Interviewer: The target is molybdopterin converting factor subunit 1 from a Gammaproteobacteria bacterium: MITVLYFASIREHMGRGEDRLEAARDLTTVAALIRHLSETDSSFNELSQSPNPPLISVNQIFAESSSPITDGDEVGFFPPMTGG

The starting design is a 93-residue minibinder: SPENQAAARALVDRIAAALRRVDGDTYEVELVAEDDESALYFLYPRSDPGAPPPEVYLDHDPADEDGDLPPPRAVLGDRQSVIDLIRAGKLDQ

Predicted complex (target, then binder):
């Protein structure tokens, strides 16, 4: 299973804090995961189409859409934050 | 909540202390942004304040059904992926 975590305002937008997905051979990068979530969830699709898309983590480390993922990984999405 | 903020700061201070043990530098902790559920801290290395600081983002899950607050979750960036999750101790110590 791949765990998808939604942080802060992303959690509020999604209405939930996590999703769990079966690991698959076509879900091997964050980009592939984002495409899958966008195709299956309209709330996530709205985030991915934003001019300010969410920041990404893999296993507690900031990551990018090209980052690889594997079974057992946690992929997090959280809002871009700037100093006020 | 003040309890969430205190837990978040304590975790950041432990990360800064762990970095000091790894590379000998002192990291100055600065709260950069926060909202009700999250906070972003930068850790500025004292020896090179112009370097890109490690970043620590903290998220506070809602209280569980019993009202207990889970520990904050941390996401870290650079300074060599916070020296490889402080040498594979994975920051939960």
């Amino acid at each position: 299973m791949i765990t998808v975590l939604y942080f802060a305002s992303i959690r509020e937008h999604m209405g939930r804090g996590e999703d769990r997905l079966e690991a698959a051979r076509d879900l091997t990068t964050v980009a592939a995961l984002i495409r899958h979530l966008s195709e299956t969830d309209s709330s996530f699709n709205e985030l991915s189409q934003s001019p300010n898309p969410p920041l990404i983590s893999v296993n507690q480390i900031f990551a990018e859409s090209s980052s690889p993922i594997t079974d057992g990984d946690e992929v997090g999405f959280f809002p871009p934050m700037t100093g006020g | 909540s003040p309890e969430n903020q205190a837990a978040a700061r304590a975790l950041v201070d432990r990360i800064a202390a762990a970095l000091r043990r790894v590379d000998g530098d002192t990291y100055e902790v600065e709260l950069v942004a926060e909202d009700d559920e999250s906070a972003l801290y930068f850790l500025y290395p004292r020896s090179d304040p112009g370097a890109p600081p490690p970043e620590v983002y903290l998220d506070h899950d809602p209280a569980d059904e019993d009202g207990d607050l889970p520990p904050p979750r941390a996401v870290l960036g650079d300074r060599q992926s916070v020296i490889d999750l402080i040498r594979a101790g994975k920051l939960d110590q």

Where do they meet?

Designer: The target offers a hydrophobic patch of F7, F62, F78 and M81, covered by binder Y57 and V75. On one side, binder strand 4 makes backbone hydrogen bonds with target Q60 and F62. On another, binder D59 and D61 form salt bridges with target R11. All structures and binding outcomes here are computed predictions, not measurements.

Interviewer: Call the best design so far the parent. How does the loop mutation E37R compare with it?

Designer: It comes out behind in the prediction. Binder E37 rests against target A8, near the negatively charged target E12, so a positive side chain looks attractive. Yet the variant cannot be placed reliably on the target, leaving the cause unclear.

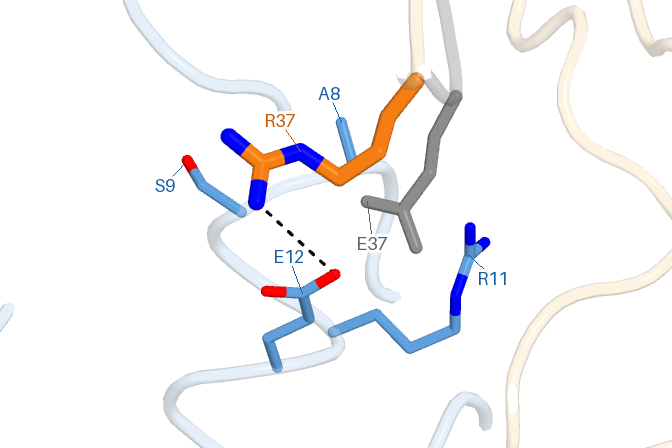
E37R, with the old side chain gray, the new one orange, and target A8, S9, R11 and E12 blue. The close-ups each come from a single predicted structure, whose polar contacts are dashed; the description keeps to bonds found in a majority of the models.

Interviewer: What about L85W, in a loop near the C-terminus?

Designer: It is far superior by the score and becomes the parent. The leucine touches target I61, whereas the tryptophan lies against target Q60 and hydrogen-bonds to it. An indole offers both a broad face and an NH donor, which probably suits this partly polar edge.

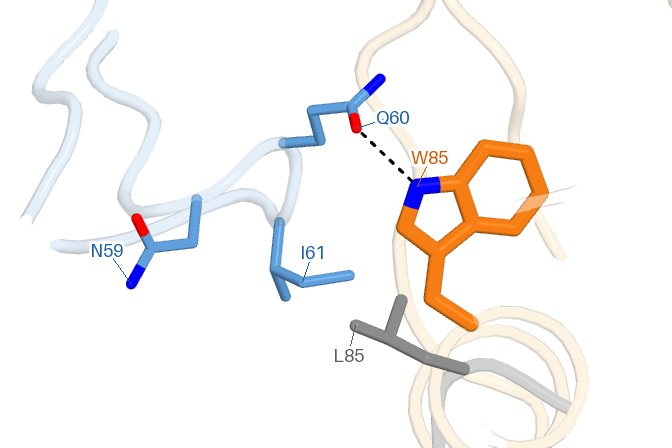
L85W beside target N59, Q60 and I61.

Interviewer: And V75M, in strand 4?

Designer: That variant is inferior by the score. Methionine keeps the valine's contacts with target F7, F62 and F78 but gives up S57 and I61. Binder L76 picks up target I61, but other contacts go, including binder D59's hydrogen bond to target A8. The longer chain seems to disturb its neighbors' fit.

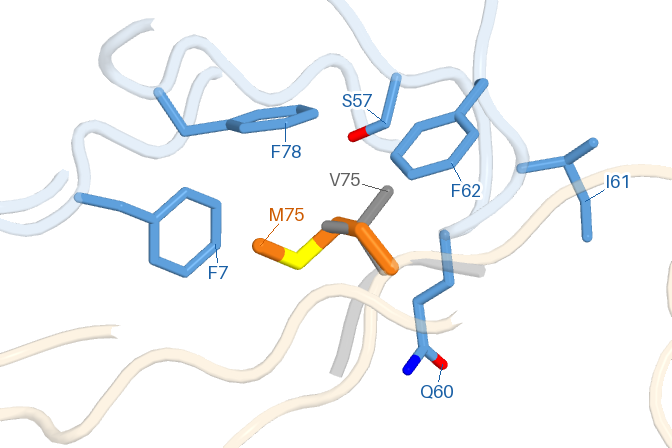
V75M among target F7, S57, I61, F62 and F78.

Interviewer: How does Y57F, in strand 3, fare?

Designer: It comes out about level, so the tyrosine stays. Phenylalanine covers the same target residues, F7, F62, F78 and M81, and adds P79. The hydroxyl appears to contribute little.

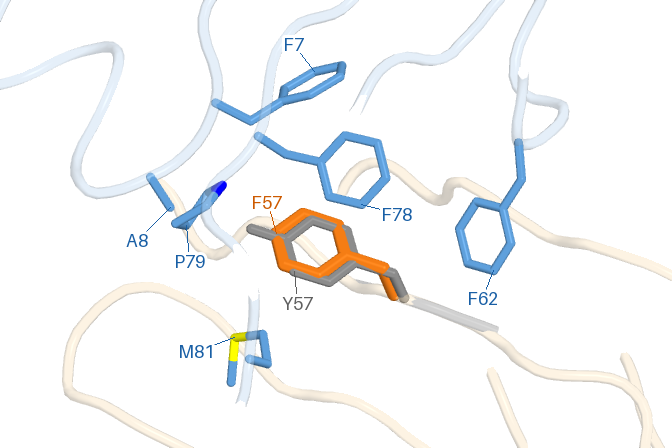
Y57F with target F7, F62, F78, P79 and M81.

Interviewer: What does the loop mutation H60F do?

Designer: The prediction is essentially unchanged, and the mutation is not kept. Histidine only grazes target R11. Phenylalanine hydrogen-bonds to that residue through its backbone, with no evident benefit in this parent.

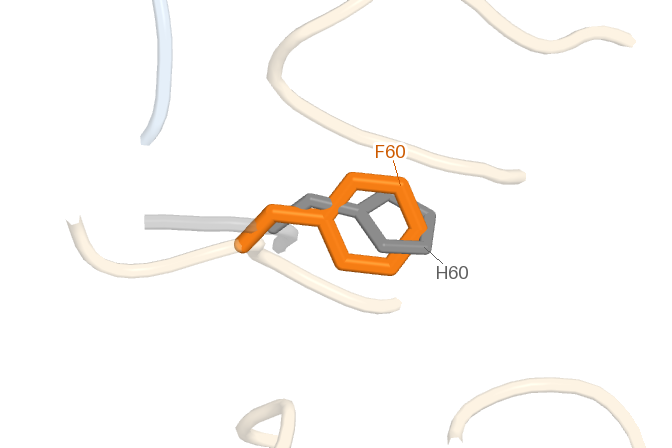
A close view of H60F.

Interviewer: And D59M, in strand 3?

Designer: It falls far behind in the prediction. The aspartate touches target F7, hydrogen-bonds to the backbone of target A8 and pairs with target R11. Methionine holds no lasting contact, and the binder shifts, losing packing from its A33 and E55. The carboxylate probably helps fix the binder's orientation.

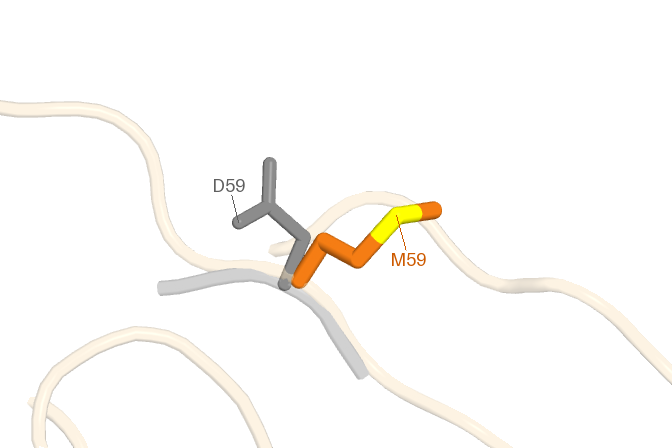
D59M, with the old binder superimposed on the new pose.

Interviewer: What happens with G77F, in strand 4?

Designer: By the score, it is far inferior. The glycine just brushes target F62, and with phenylalanine no dependable complex emerges. There may be no room for a ring so close to the paired backbones.

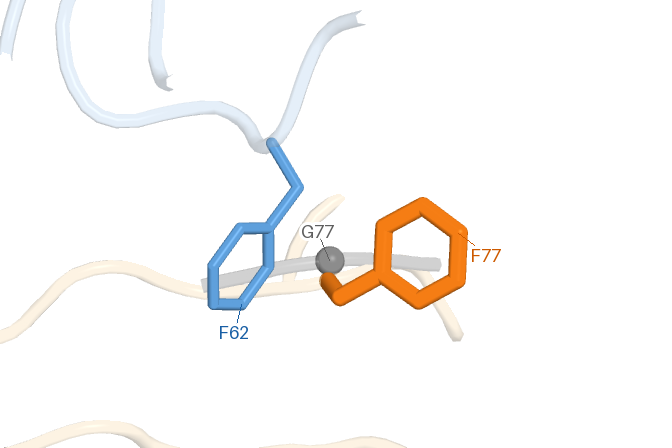
G77F next to target F62.

Interviewer: Back at position 57, how is Y57V?

Designer: Far behind in the prediction, with no trustworthy placement on the target. Since phenylalanine can stand in for tyrosine and valine cannot, spanning the target's hydrophobic patch seems to take a large ring. Being nonpolar is apparently not enough.

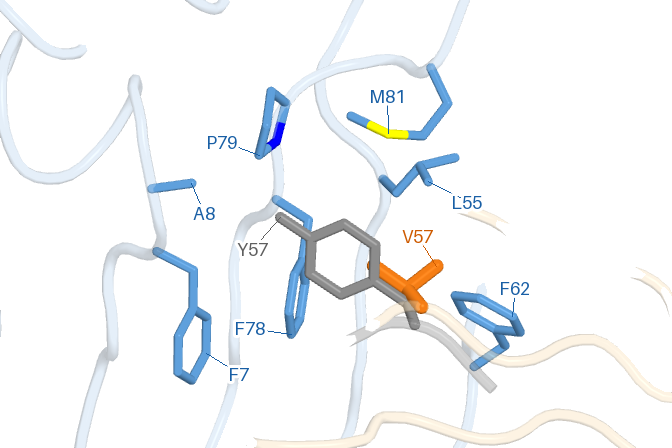
Y57V facing target F7, F62, F78 and M81.

Interviewer: And D59P?

Designer: This one comes out behind the parent. Proline sits against target F7 and F78 but lacks the aspartate's hydrogen bond and salt bridge. New hydrogen bonds from binder E37 and Y57 do not make up the difference. Both replacements at this position suggest that its polar contacts matter.

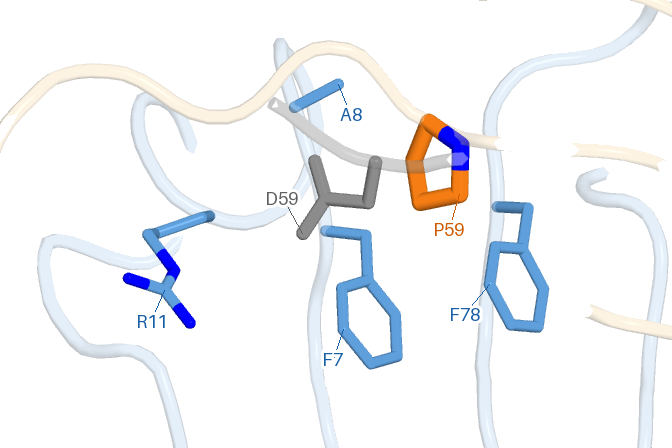
D59P with target F7, A8, R11 and F78.

Interviewer: How about S38V, in strand 2?

Designer: It is much inferior by the score. The serine lies at the fringe of target A8 and M81, and the valine variant has no well-defined binding mode. A lightly contacting position may still need to be small or polar.

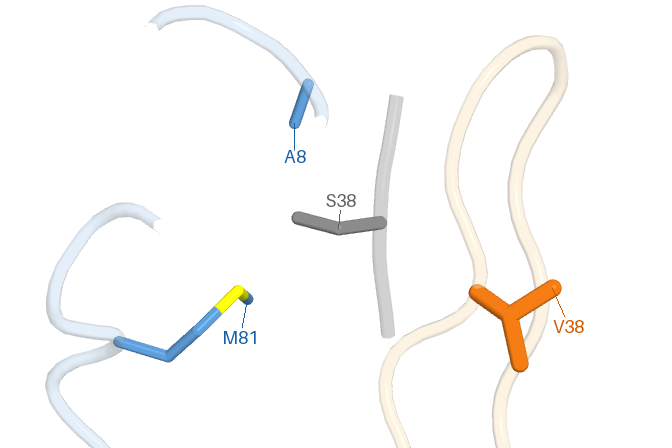
S38V overlaid on the earlier design's pose, near target A8 and M81.

Interviewer: What does E55P do in strand 3?

Designer: The prediction puts it far behind. The glutamate leans on target F62, while the proline variant cannot be positioned with confidence. Proline lacks a backbone NH and may distort the strand that also carries binder Y57 and D59.

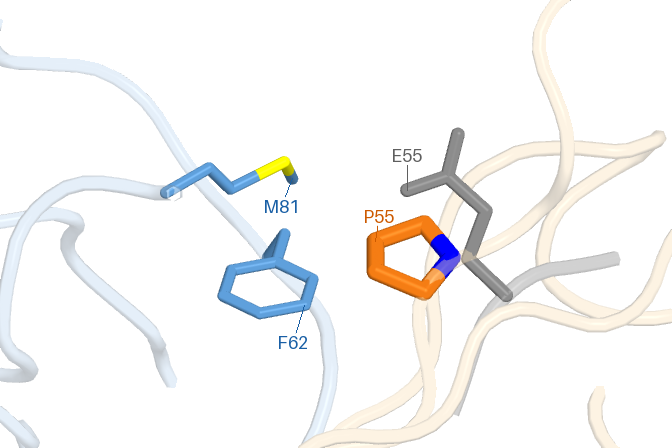
E55P beside target F62 and M81.

Interviewer: And E34V, in strand 1?

Designer: It trails the parent by a wide margin. The glutamate hardly reaches target M81, yet with valine the modelled complex becomes uncertain. The contacts do not explain so large an effect.

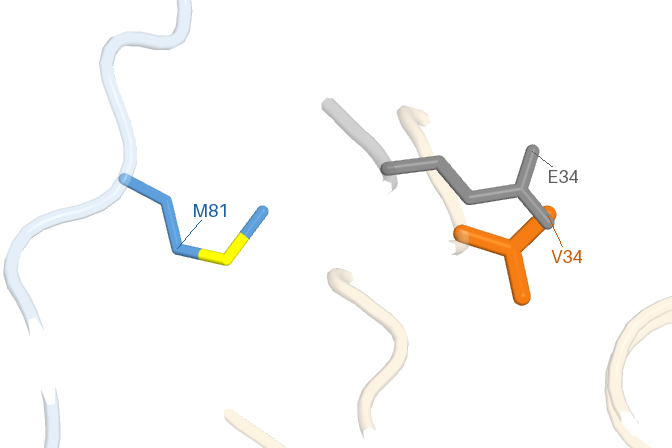
E34V placed on the earlier design's pose, with target M81.

Interviewer: How does S38M compare?

Designer: It is far inferior to the parent by the score. Serine's slight contact with target A8 and M81 again gives way to an unreliable arrangement. A flexible hydrophobic chain fares poorly just as a branched one does, which supports keeping this position small and polar.

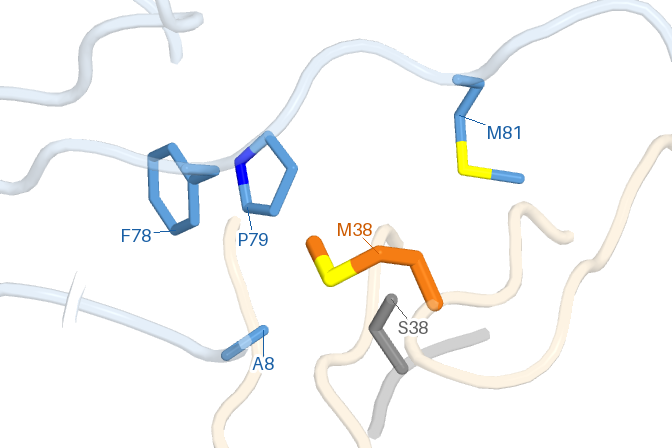
S38M with target A8, F78, P79 and M81.

Interviewer: What about A74R, in strand 4?

Designer: It comes out far behind. The alanine's backbone hydrogen-bonds to target Q60, and the arginine variant finds no convincing fit. Where the main chain approaches so closely, a long charged side chain may be hard to accommodate.

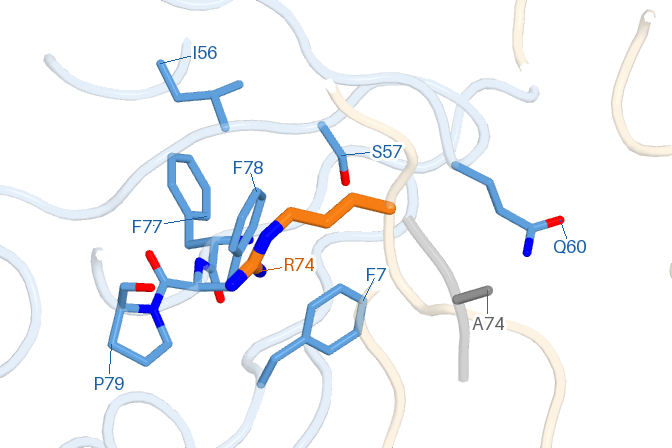
A74R superimposed on the earlier design's pose, among target F7, S57, Q60 and F78.

Interviewer: And L76F, along the same strand?

Designer: Much inferior by the score. The leucine pairs its backbone with those of target Q60 and F62 and also nestles against that glutamine. With phenylalanine, the binder's placement is in doubt. Perhaps the rigid ring keeps the backbones from lining up.

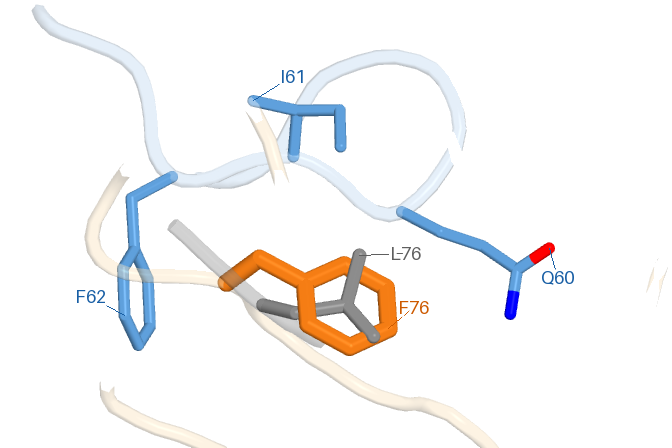
L76F on the earlier design's pose, alongside target Q60, I61 and F62.

Interviewer: What does R73I, also in strand 4, give?

Designer: A variant far behind in the prediction. Arginine lies against target F7, and isoleucine yields no credible complex. Arginine's reach and flat, charged tip can suit an aromatic neighbor, which may be what is missed.

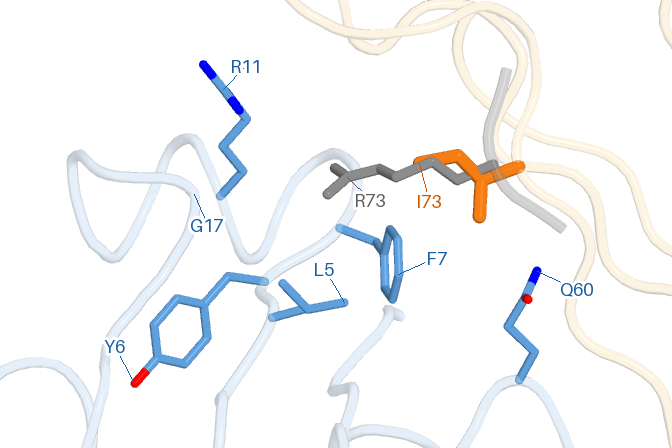
R73I near target L5, Y6, F7 and R11.

Interviewer: How does the loop mutation D61P fare?

Designer: It comes out ahead in the prediction, making L85W+D61P the parent. The aspartate's salt bridge with target R11 is replaced by proline packing against that residue. Binder E37 now pairs with target R11, and binder W85 gains contact with target I61. Proline may steady the loop while another acid takes over the charge pairing.

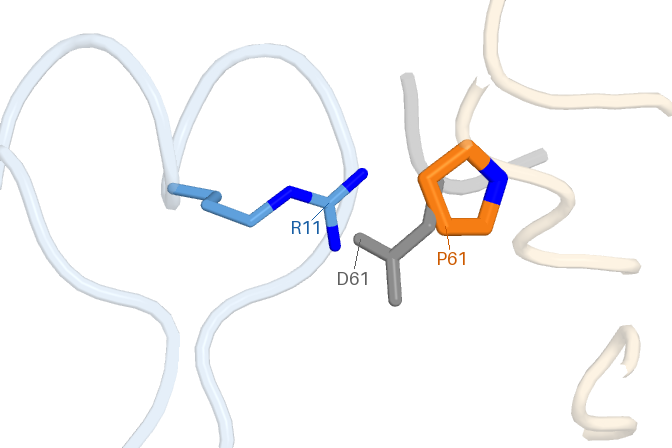
D61P beside target R11.

Interviewer: And D35V, in strand 1?

Designer: It is far inferior by the score. Valine makes fuller contact with target M81 than the aspartate does, and binder V75 gains target Q60. However, binder E37 loses its packing with target A8 and its salt bridge with target R11. The local gain may come at the price of displacing the adjoining loop.

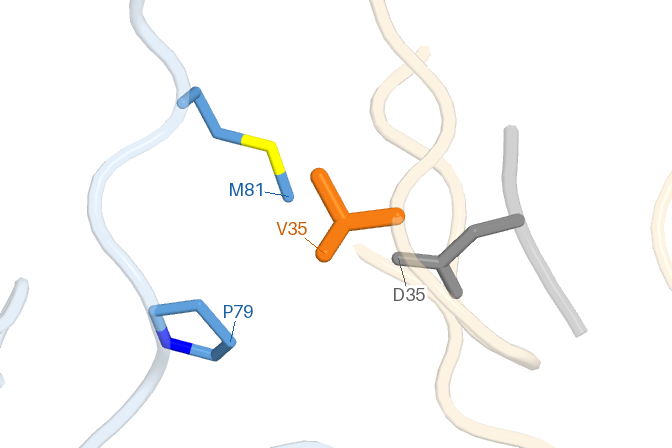
D35V with target P79 and M81.

Interviewer: What does H60F do on this parent?

Designer: Here it is superior by the score and is kept. Histidine has no persistent target contact, whereas phenylalanine's backbone hydrogen-bonds to target R11, which binder P62 now touches too. Binder E37 trades its salt bridge for a hydrogen bond to the backbone of target S9, and binder R73 ends up near target R11 despite their like charges. The same mutation is neutral without D61P, so its benefit appears to depend on that proline, perhaps through the shape of the loop.

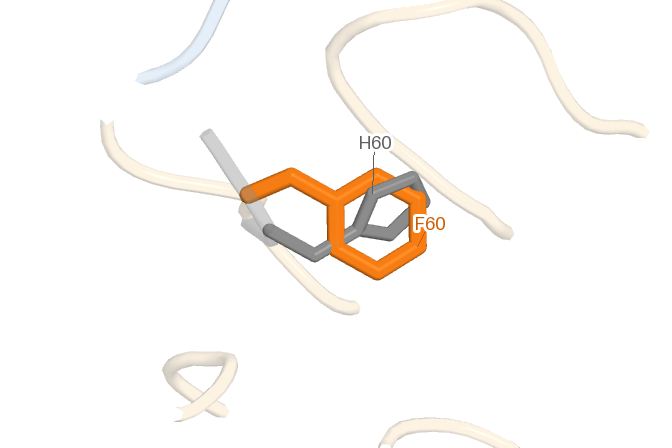
The H60F position in close-up.

Interviewer: Which design is best overall?

Designer: L85W+D61P+H60F, which comes out far ahead of the start and has a confidently predicted interface. Its sequence is: SPENQAAARALVDRIAAALRRVDGDTYEVELVAEDDESALYFLYPRSDPGAPPPEVYLDFPPADEDGDLPPPRAVLGDRQSVIDWIRAGKLDQ

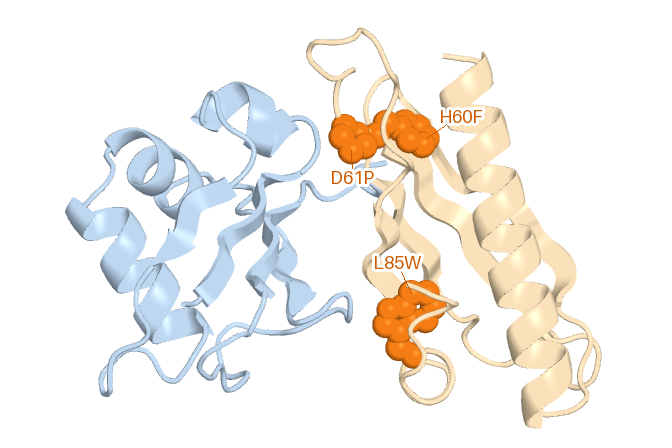
The final complex, with the target pale blue, the binder pale orange and side chains that differ from the start as orange spheres.

Interviewer: So what does this target want from a binder?

Designer: The predictions favor an aromatic ring at binder position 57 and a compact valine at 75 over target F7, F62 and F78, flanked by binder E55 and R73, with binder A33 and L40 against target M81. They favor keeping binder A74 and L76, whose backbones hydrogen-bond to the target's edge, and a tryptophan at 85 against target Q60 and I61. Around target R11, they prefer aspartate at binder position 59, followed by phenylalanine at 60 together with proline at 61.

They disfavor added bulk at binder positions 74 to 77, proline at 55 or 59, arginine at 37, and the hydrophobic replacements tried at 34, 35 and 38, even though the original residues at those three positions scarcely meet the target.